The target is a bacterial protein containing a co-chaperone DjlA N-terminal domain. The site is largely helical, with a hydrophobic patch beside loops that present aspartates and a phenylalanine.

Target sequence: MNDFVTNWTKDELKAYIMIFCSHADFNESKAEKAYIKSKIKDLDLQQIHREFDKDNDYQSIQKIRSSLSSLNYNPEELETLITEIKELFMVDGHIDTLEHNLLLGLKHILKDP

The binder is an antibody Fv, starting from: VH: QVQLQESGPGLVKPSETLSLTCTVSGFSLSGFTLHWVRQAPGKGLEWLGVISVFGLILYNTPFTSRLTISVDTSKNQFSLKLSSVTAADTAVYYCARNDGKAMAHWGQGTLVTVSS VL: EIVLTQSPDFQSVTPKEKVTITCRASQSVDNYLHWYQQKPDQSPKLLIKHASTLQSGIPSRFSGSGSGTDFTLTINSLEAEDAATYYCQQLNSRPLTFGQGTKLEIK

The two are predicted to dock like this:
Amino acid sequence: MNDFVTNWTKDELKAYIMIFCSHADFNESKAEKAYIKSKIKDLDLQQIHREFDKDNDYQSIQKIRSSLSSLNYNPEELETLITEIKELFMVDGHIDTLEHNLLLGLKHILKDP
Amino acid sequence: QVQLQESGPGLVKPSETLSLTCTVSGFSLSGFTLHWVRQAPGKGLEWLGVISVFGLILYNTPFTSRLTISVDTSKNQFSLKLSSVTAADTAVYYCARNDGKAMAHWGQGTLVTVSS
Amino acid sequence: EIVLTQSPDFQSVTPKEKVTITCRASQSVDNYLHWYQQKPDQSPKLLIKHASTLQSGIPSRFSGSGSGTDFTLTINSLEAEDAATYYCQQLNSRPLTFGQGTKLEIK
Repeated sequence: MNDFVTNWTKDELKAYIMIFCSHADFNESKAEKAYIKSKIKDLDLQQIHREFDKDNDYQSIQKIRSSLSSLNYNPEELETLITEIKELFMVDGHIDTLEHNLLLGLKHILKDP
Repeated sequence: QVQLQESGPGLVKPSETLSLTCTVSGFSLSGFTLHWVRQAPGKGLEWLGVISVFGLILYNTPFTSRLTISVDTSKNQFSLKLSSVTAADTAVYYCARNDGKAMAHWGQGTLVTVSS
Repeated sequence: EIVLTQSPDFQSVTPKEKVTITCRASQSVDNYLHWYQQKPDQSPKLLIKHASTLQSGIPSRFSGSGSGTDFTLTINSLEAEDAATYYCQQLNSRPLTFGQGTKLEIK
């Protein structure tokens, strides 16, 4: 039994992951928020962001893993998600080291059932 | 029980490198965000830098050329090196872990004095 | 860099009084403002997170309010053990910054 079960849709999971990654440099700018919001603006983003704000990093990882499993993400969907995250950090002007470390961490999260 | 414990030399000579270790227990380093914060005697708190769960290491701007933060997950150790120290680097050094987006868990702190 | 300016720098207070400490940010930090208590020779202790959420184990006489640029920490009915220095802290924008601190002393 998983203590971190969510009722997220695939779009809500994507929004949560993008918020998690955009906070990874400990700097949230208006441009970063606007970018994330424009990608998923048919969601209650405020509710997803409030949930993220309550979670520590361990809780966030566990919720993402649980949701990927329950939503039955296939390899193509996972690759699309990783690509979207890379584009977020390229548009944000994040450094290459950040992009590399975030990609490795995200792949680890997505591989573990 | 979440615990953090700083250790290192109490005295460092000017121009040398200050090295500190934060040993953790009750959680996995790789699952949490950890900070270094210092406090000069009689002064306020100063953020030095952080390592995120993704392994992203960020430094406060004045320290980017002198500060190195690292982890050794096999030893449960979170480390700081500050090169070219001066008397201005005399402080109590803390490691801290987030709970949510705030630093809820702190070590006891270790005083480092920079003196000849 | 976001500068956090606390007021007052220090205050001598009588037990059981209501105490208010303010923190003003040089630009909006939304609700990413946290409050810490530090007693002499001790590590900081988290009191309030996200402007108004009381940390587990903190007495209910502590409360926080505000958003954007203006924030308030309130101690209703001060107790002697509340003599400490109080810091606000933001993480809405790098670098992470603390206010300069407010020292409370008991009369």

All structures and binding outcomes described here come from computational prediction, and none has been measured. Numbering is sequential along each chain. Binder residues are marked VH or VL, and unmarked residues belong to the target.

In the starting complex, VH Val53 and VH Phe54 of CDR-H2 cover the hydrophobic patch, while CDR-H1 hydrogen bonds to Asp57 and Tyr58. VH Lys101 reaches the target backbone nearby, and both chains meet the loop carrying Asp25 and Phe26.

The first candidate mutates VL leucine 91 to phenylalanine and performs about as well as the starting design in silico. The leucine, in CDR-L3, rests against Phe26, whereas the larger ring finds no steady partner. Neighboring hydrogen bonds rearrange, with VL Tyr32 gaining His23 and Glu28 and VL Asn92 losing Glu28. The changes may cancel, and the starting design remains the current lead.

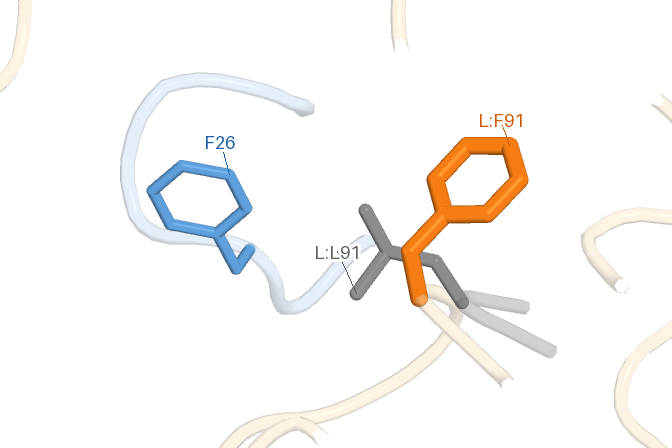
VL leucine 91 to phenylalanine beside Phe26, with the old side chain in gray, the new one in orange and the target in blue. Only one of the repeated predictions is pictured each time, with dashes for its possible hydrogen bonds; the discussion ignores those that don't recur across predictions.

Mutating VL tyrosine 32 to arginine is computed to be neutral. This CDR-L1 tyrosine lies against His49 and Asp53 and hydrogen bonds to both. Arginine keeps the bond to His49 and forms a salt bridge with Glu28, but also brings its positive charge close to Lys33, which may offset the gain.

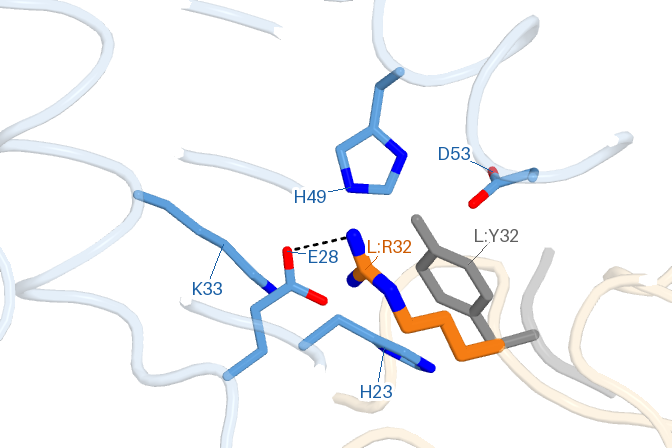
VL tyrosine 32 to arginine, with target His23, Glu28, Lys33, His49 and Asp53.

A candidate carrying VL arginine 94 to valine underperforms in silico. From CDR-L3, the arginine pairs with the Asp25 carboxylate, hydrogen bonds to that residue's backbone and leans on Phe26. The variant cannot be placed reliably, so its contacts are unknown, but a short hydrocarbon side chain offers neither the charge nor the hydrogen bond donors.

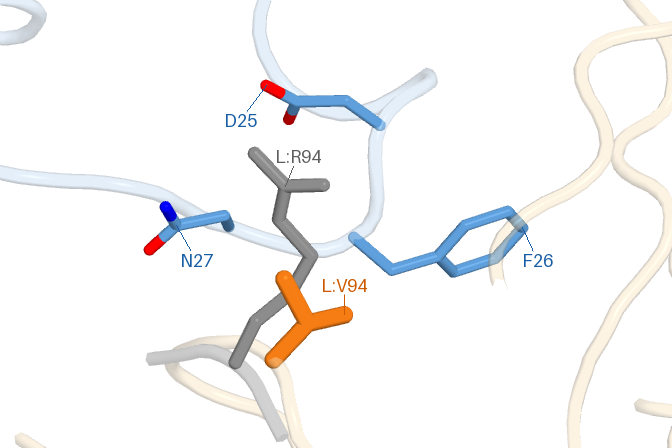
VL arginine 94 to valine, laid onto the earlier design's pose, with target Asp25, Phe26 and Asn27.

In CDR-H2, VH phenylalanine 54 to tyrosine is computed to be unfavorable. The original ring sits among Phe20, Cys21, Ala24, Leu102 and Ile109. No trustworthy arrangement emerges for the variant, though a plausible cost is burying a hydroxyl among side chains poorly suited to hydrogen bonding.

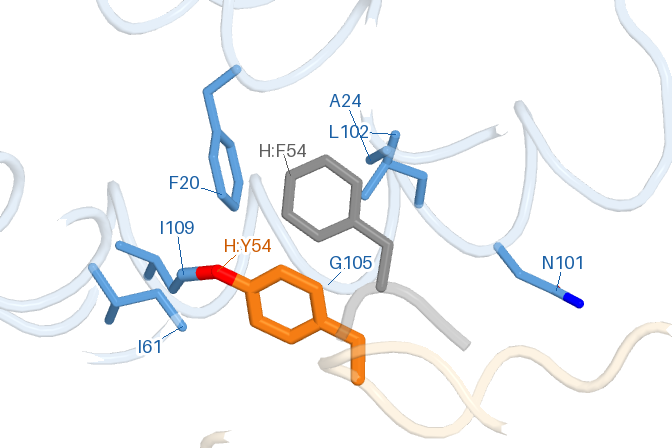
VH phenylalanine 54 to tyrosine, with target residues including Phe20, Ala24, Leu102 and Ile109.

VL tyrosine 32 to aspartate leaves computed performance essentially unchanged. The contacts with His49 and Asp53 disappear, and the new carboxylate lies near the similarly charged Glu28. The contacts do not explain why this costs so little, but the aromatic ring seems dispensable in this background.

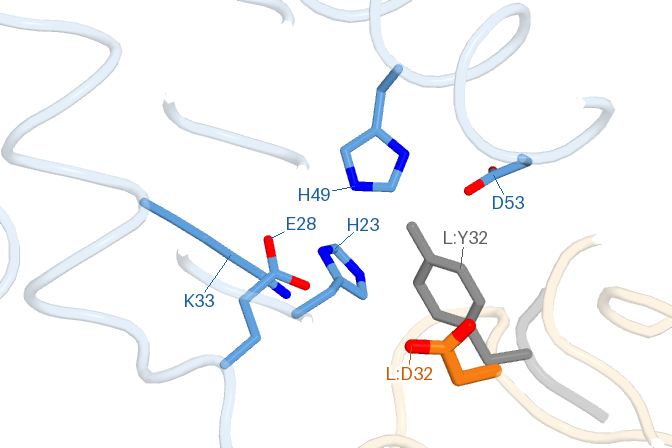
VL tyrosine 32 to aspartate, with target His23, Glu28, Lys33, His49 and Asp53.

With VH threonine 33 mutated to serine, the candidate outperforms the starting design in silico and becomes the current lead. Both versions of this CDR-H1 residue hydrogen bond to Asp57 through backbone and side chain. Elsewhere, VH His35 now meets Phe26 and VL Tyr32 bonds to His23. Removing the methyl group while keeping the hydroxyl may let the surrounding interface settle more closely.

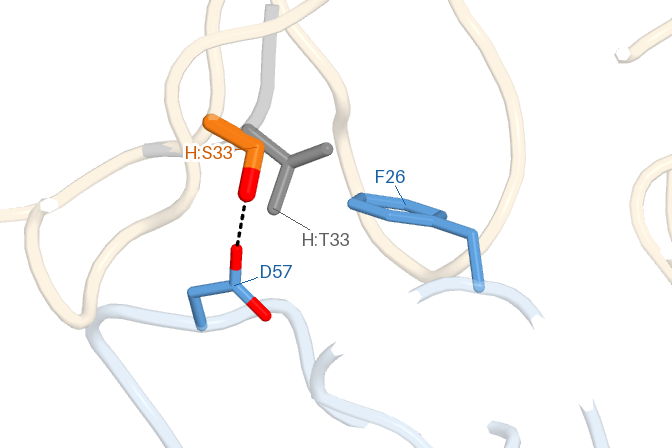
VH threonine 33 to serine, with target Phe26 and Asp57.

On that background, VL arginine 94 to serine is computed to be strongly unfavorable. In the current lead, the arginine engages the stretch from Asp25 to Asn27 through a salt bridge, hydrogen bonds and packing. The variant's binding geometry is too uncertain to interpret, but serine probably lacks the reach and charge to hold this loop.

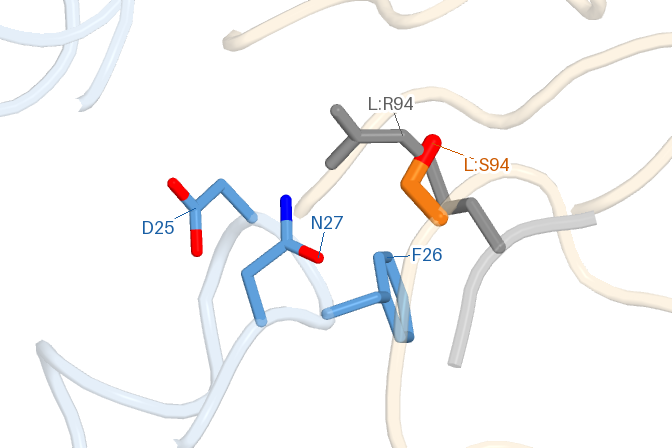
VL arginine 94 to serine, with target Asp25, Phe26 and Asn27.

The mutation of VH serine 52 to lysine is computed to be favorable and is carried forward. The serine, in CDR-H2, only grazes Ala24 and Phe26, while the longer lysine lies against Ala24. Its neighbors adjust: the VH Val53 backbone gains a hydrogen bond to Asp57, VH Phe54 exchanges Phe20 and Ala24 for Ile61, and VH His35 leaves Phe26. The benefit could come from the added reach, the resettled loop or both.

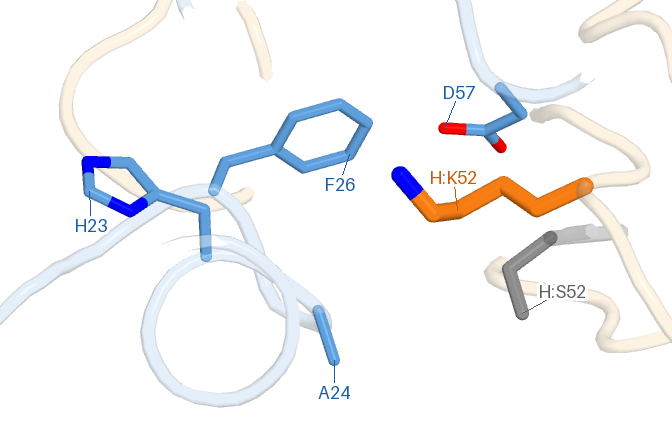
VH serine 52 to lysine, with target His23, Ala24, Phe26 and Asp57.

Changing VH phenylalanine 32 to tyrosine gives a candidate on a par with the current lead in silico, and it is not kept. The CDR-H1 phenylalanine touches Asn56 and Tyr58, while tyrosine retains only Asn56. The salt bridge between VL Arg94 and Asp25 also drops out, suggesting that the arginine's value goes beyond that charge pair.

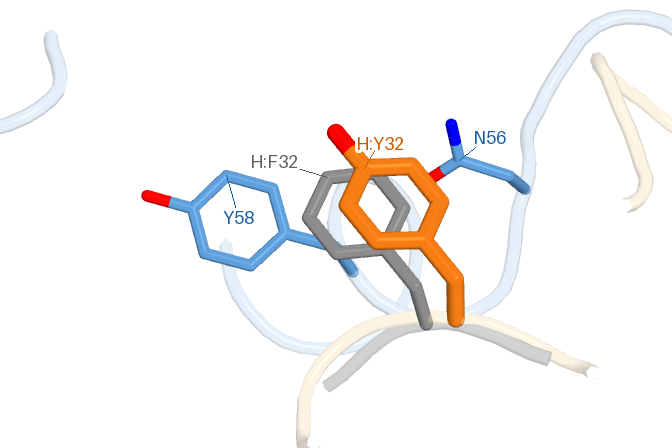
VH phenylalanine 32 to tyrosine, with target Asn56 and Tyr58.

VH alanine 104 to glutamate, in CDR-H3, underperforms in silico. Neither residue has a lasting contact with the target. Elsewhere, VH Lys52 and VH Asp99 gain hydrogen bonds, while VH Val53 loses its bond to Asp57 and VL Tyr32 its bond to His49. These mixed shifts give no clear explanation, although the added charge may disturb the binder's own loop.

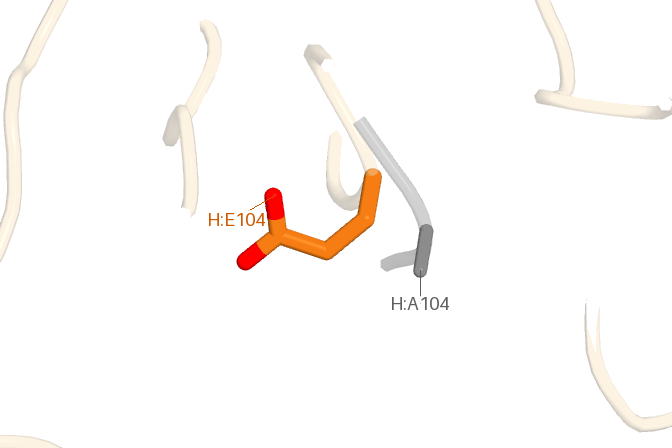
VH alanine 104 to glutamate, with no target residue close enough to draw.

The candidate with VL leucine 91 mutated to alanine outperforms the current lead in silico and replaces it. Packing against Phe26 dwindles to a glancing touch, and VL Tyr32 loses its hydrogen bond to His49, so the contacts do not account for the gain. Together with the neutral phenylalanine candidate, this suggests that Phe26 need not be held from this position.

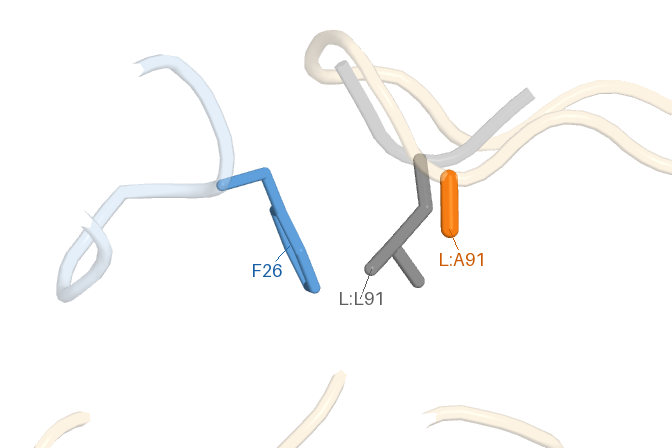
VL leucine 91 to alanine, beside target Phe26.

Next, VL tyrosine 32 to phenylalanine is computed to be unfavorable. In the current lead the tyrosine hydrogen bonds to His23 and Asp53; without its hydroxyl, the ring simply rests against His23 and His49. Since arginine and aspartate are tolerated in the starting design, polarity may matter more than shape here, though the backgrounds differ.

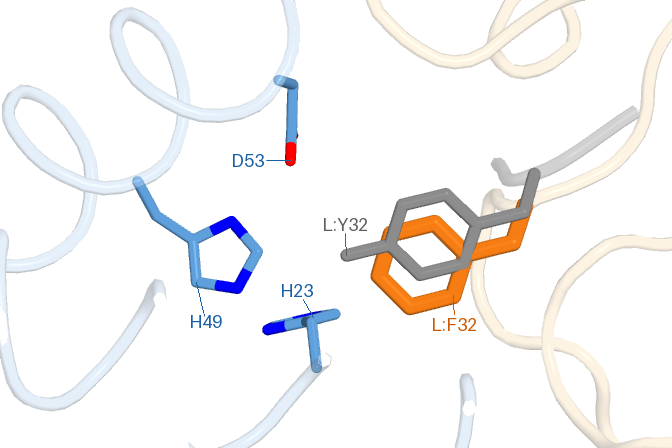
VL tyrosine 32 to phenylalanine, with target His23, His49 and Asp53.

In CDR-H1, VH leucine 29 to valine is computed to be favorable and joins the current lead. Neither side chain steadily engages the target, and the only contact change is that VH Val53 no longer touches Ile61. That does not explain the result; an indirect effect on the loop's internal packing is one possibility.

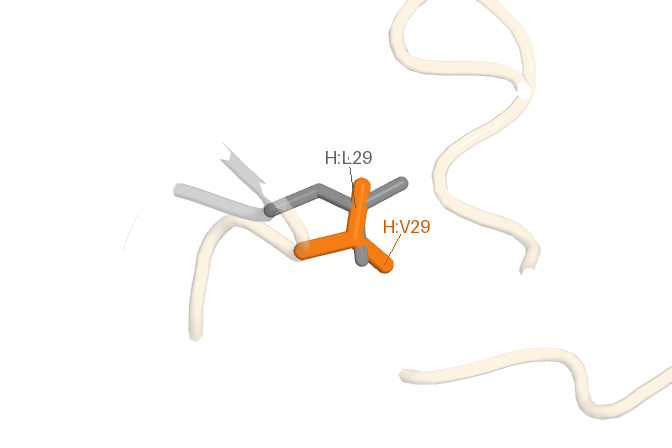
VH leucine 29 to valine, with no target residue near enough to show.

Mutating VH phenylalanine 54 to leucine yields a candidate that underperforms in silico. The ring now spans Phe20, Ile61, Leu102, Gly105, Leu106 and Ile109, whereas leucine reaches only Gly105 and Ile109. VH Val53 picks up Phe20 and Ile61, apparently without making up the difference. Taken with the tyrosine result, this points to a pocket that prefers a large, wholly nonpolar ring.

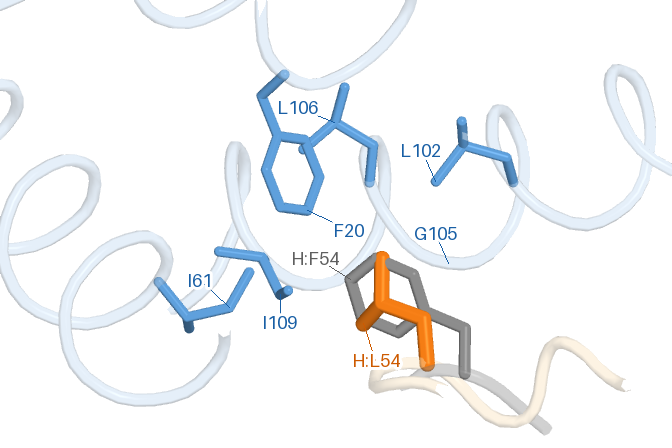
VH phenylalanine 54 to leucine, with target Phe20, Ile61, Leu102, Gly105, Leu106 and Ile109.

VH lysine 101 to aspartate underperforms by a wide margin in silico. This CDR-H3 lysine lies along Phe52 and Asp53 and hydrogen bonds to the backbone of Phe52 and Asp55, where a helix ends. Exposed carbonyls at such a helix end suit a positively charged donor. The variant gives no dependable complex, but aspartate is shorter, cannot donate those bonds and would probably be repelled by the nearby acids.

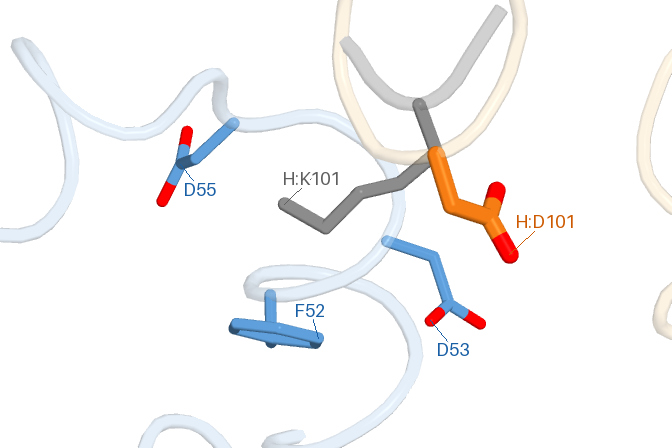
VH lysine 101 to aspartate, with target Phe52, Asp53 and Asp55.

At the adjacent position, VH glycine 100 to asparagine is computed to be highly unfavorable. Glycine merely skims the segment from Asp53 to Asn56, while asparagine presses against Lys54 and hydrogen bonds to its backbone. Those added contacts leave the loss unexplained. The loop may need glycine's backbone freedom, or the close approach allowed by having no side chain.

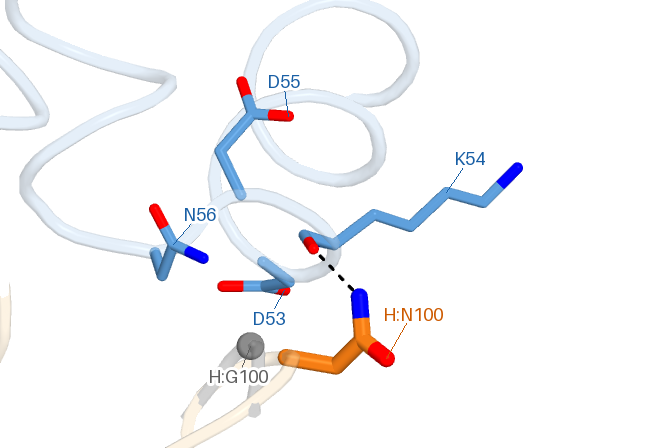
VH glycine 100 to asparagine, with target Asp53, Lys54, Asp55 and Asn56.

A candidate with VL arginine 94 changed to tyrosine greatly underperforms the current lead in silico. The salt bridge to Asp25 gives way to faint contact with Asp25 and Phe26, and the framework residue VH Trp47 loses its hold on Phe26. As with valine and serine, an uncharged replacement seems unable to supply arginine's combination of length, charge and hydrogen bonding.

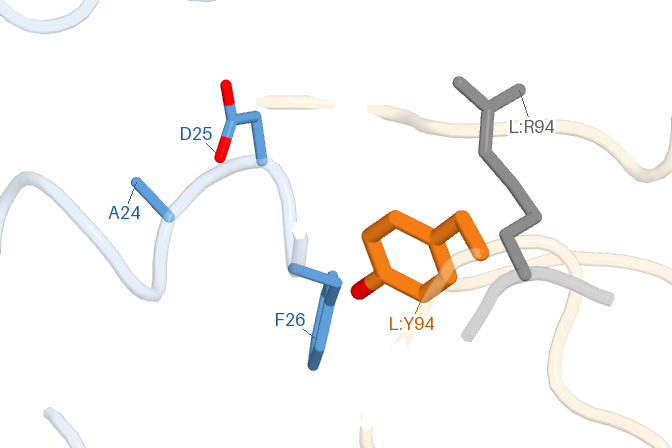
VL arginine 94 to tyrosine, with target Ala24, Asp25 and Phe26.

VH phenylalanine 32 to isoleucine is computed to make little difference, so the current lead stands. Isoleucine keeps Tyr58 and gives up Asn56, the reverse of tyrosine at this position, while VH Lys52 gains packing with Ala24 and VH Val53 with Ile61. Neither of the phenylalanine's contacts appears essential on its own.

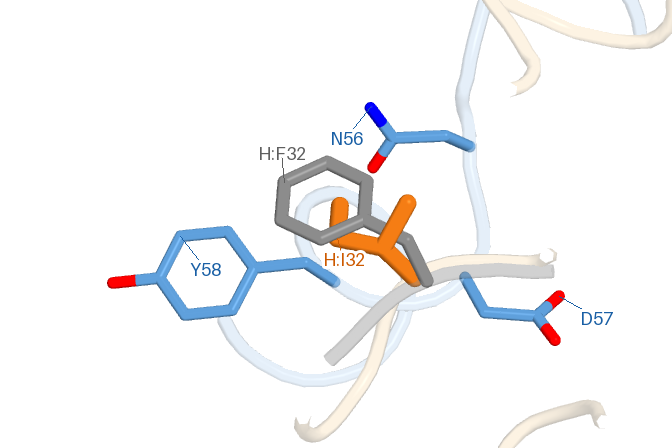
VH phenylalanine 32 to isoleucine, with target Asn56, Asp57 and Tyr58.

The best design overall combines VH leucine 29 to valine, VH threonine 33 to serine, VH serine 52 to lysine and VL leucine 91 to alanine. It far outperforms the starting design in silico, and its interface is predicted with moderate confidence.

Final sequence: VH: QVQLQESGPGLVKPSETLSLTCTVSGFSVSGFSLHWVRQAPGKGLEWLGVIKVFGLILYNTPFTSRLTISVDTSKNQFSLKLSSVTAADTAVYYCARNDGKAMAHWGQGTLVTVSS VL: EIVLTQSPDFQSVTPKEKVTITCRASQSVDNYLHWYQQKPDQSPKLLIKHASTLQSGIPSRFSGSGSGTDFTLTINSLEAEDAATYYCQQANSRPLTFGQGTKLEIK

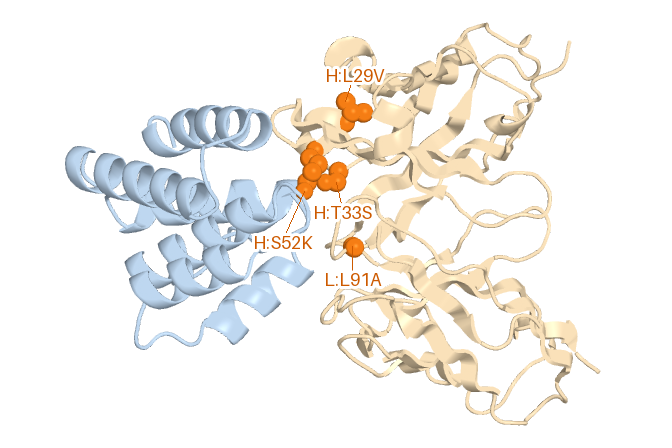
The whole final complex, with the target in pale blue, the binder in pale orange and side chains that differ from the start as orange spheres.

Against this target, the predictions favor a nonpolar aromatic anchor supported by long, positively charged side chains. VH Phe54 fills the patch around Phe20, Ile61 and Leu102, VH Lys101 donates hydrogen bonds to the backbone at Phe52 and Asp55, and VL Arg94 engages Asp25. Around these, they favor a small hydroxyl side chain at VH 33 facing Asp57, a lysine at VH 52 that reaches the backbone of His23 and Ala24 in the final model, and a polar group at VL 32. Smaller residues are preferred at VH 29 and VL 91 for reasons the contacts leave open, while VH 32 accepts either of the bulky alternatives tried.

The predictions argue against adding a hydroxyl or removing the ring at VH 54, putting uncharged residues at VL 94, introducing acids at VH 101 or VH 104, and enlarging VH Gly100, even when the new side chain offers an extra hydrogen bond.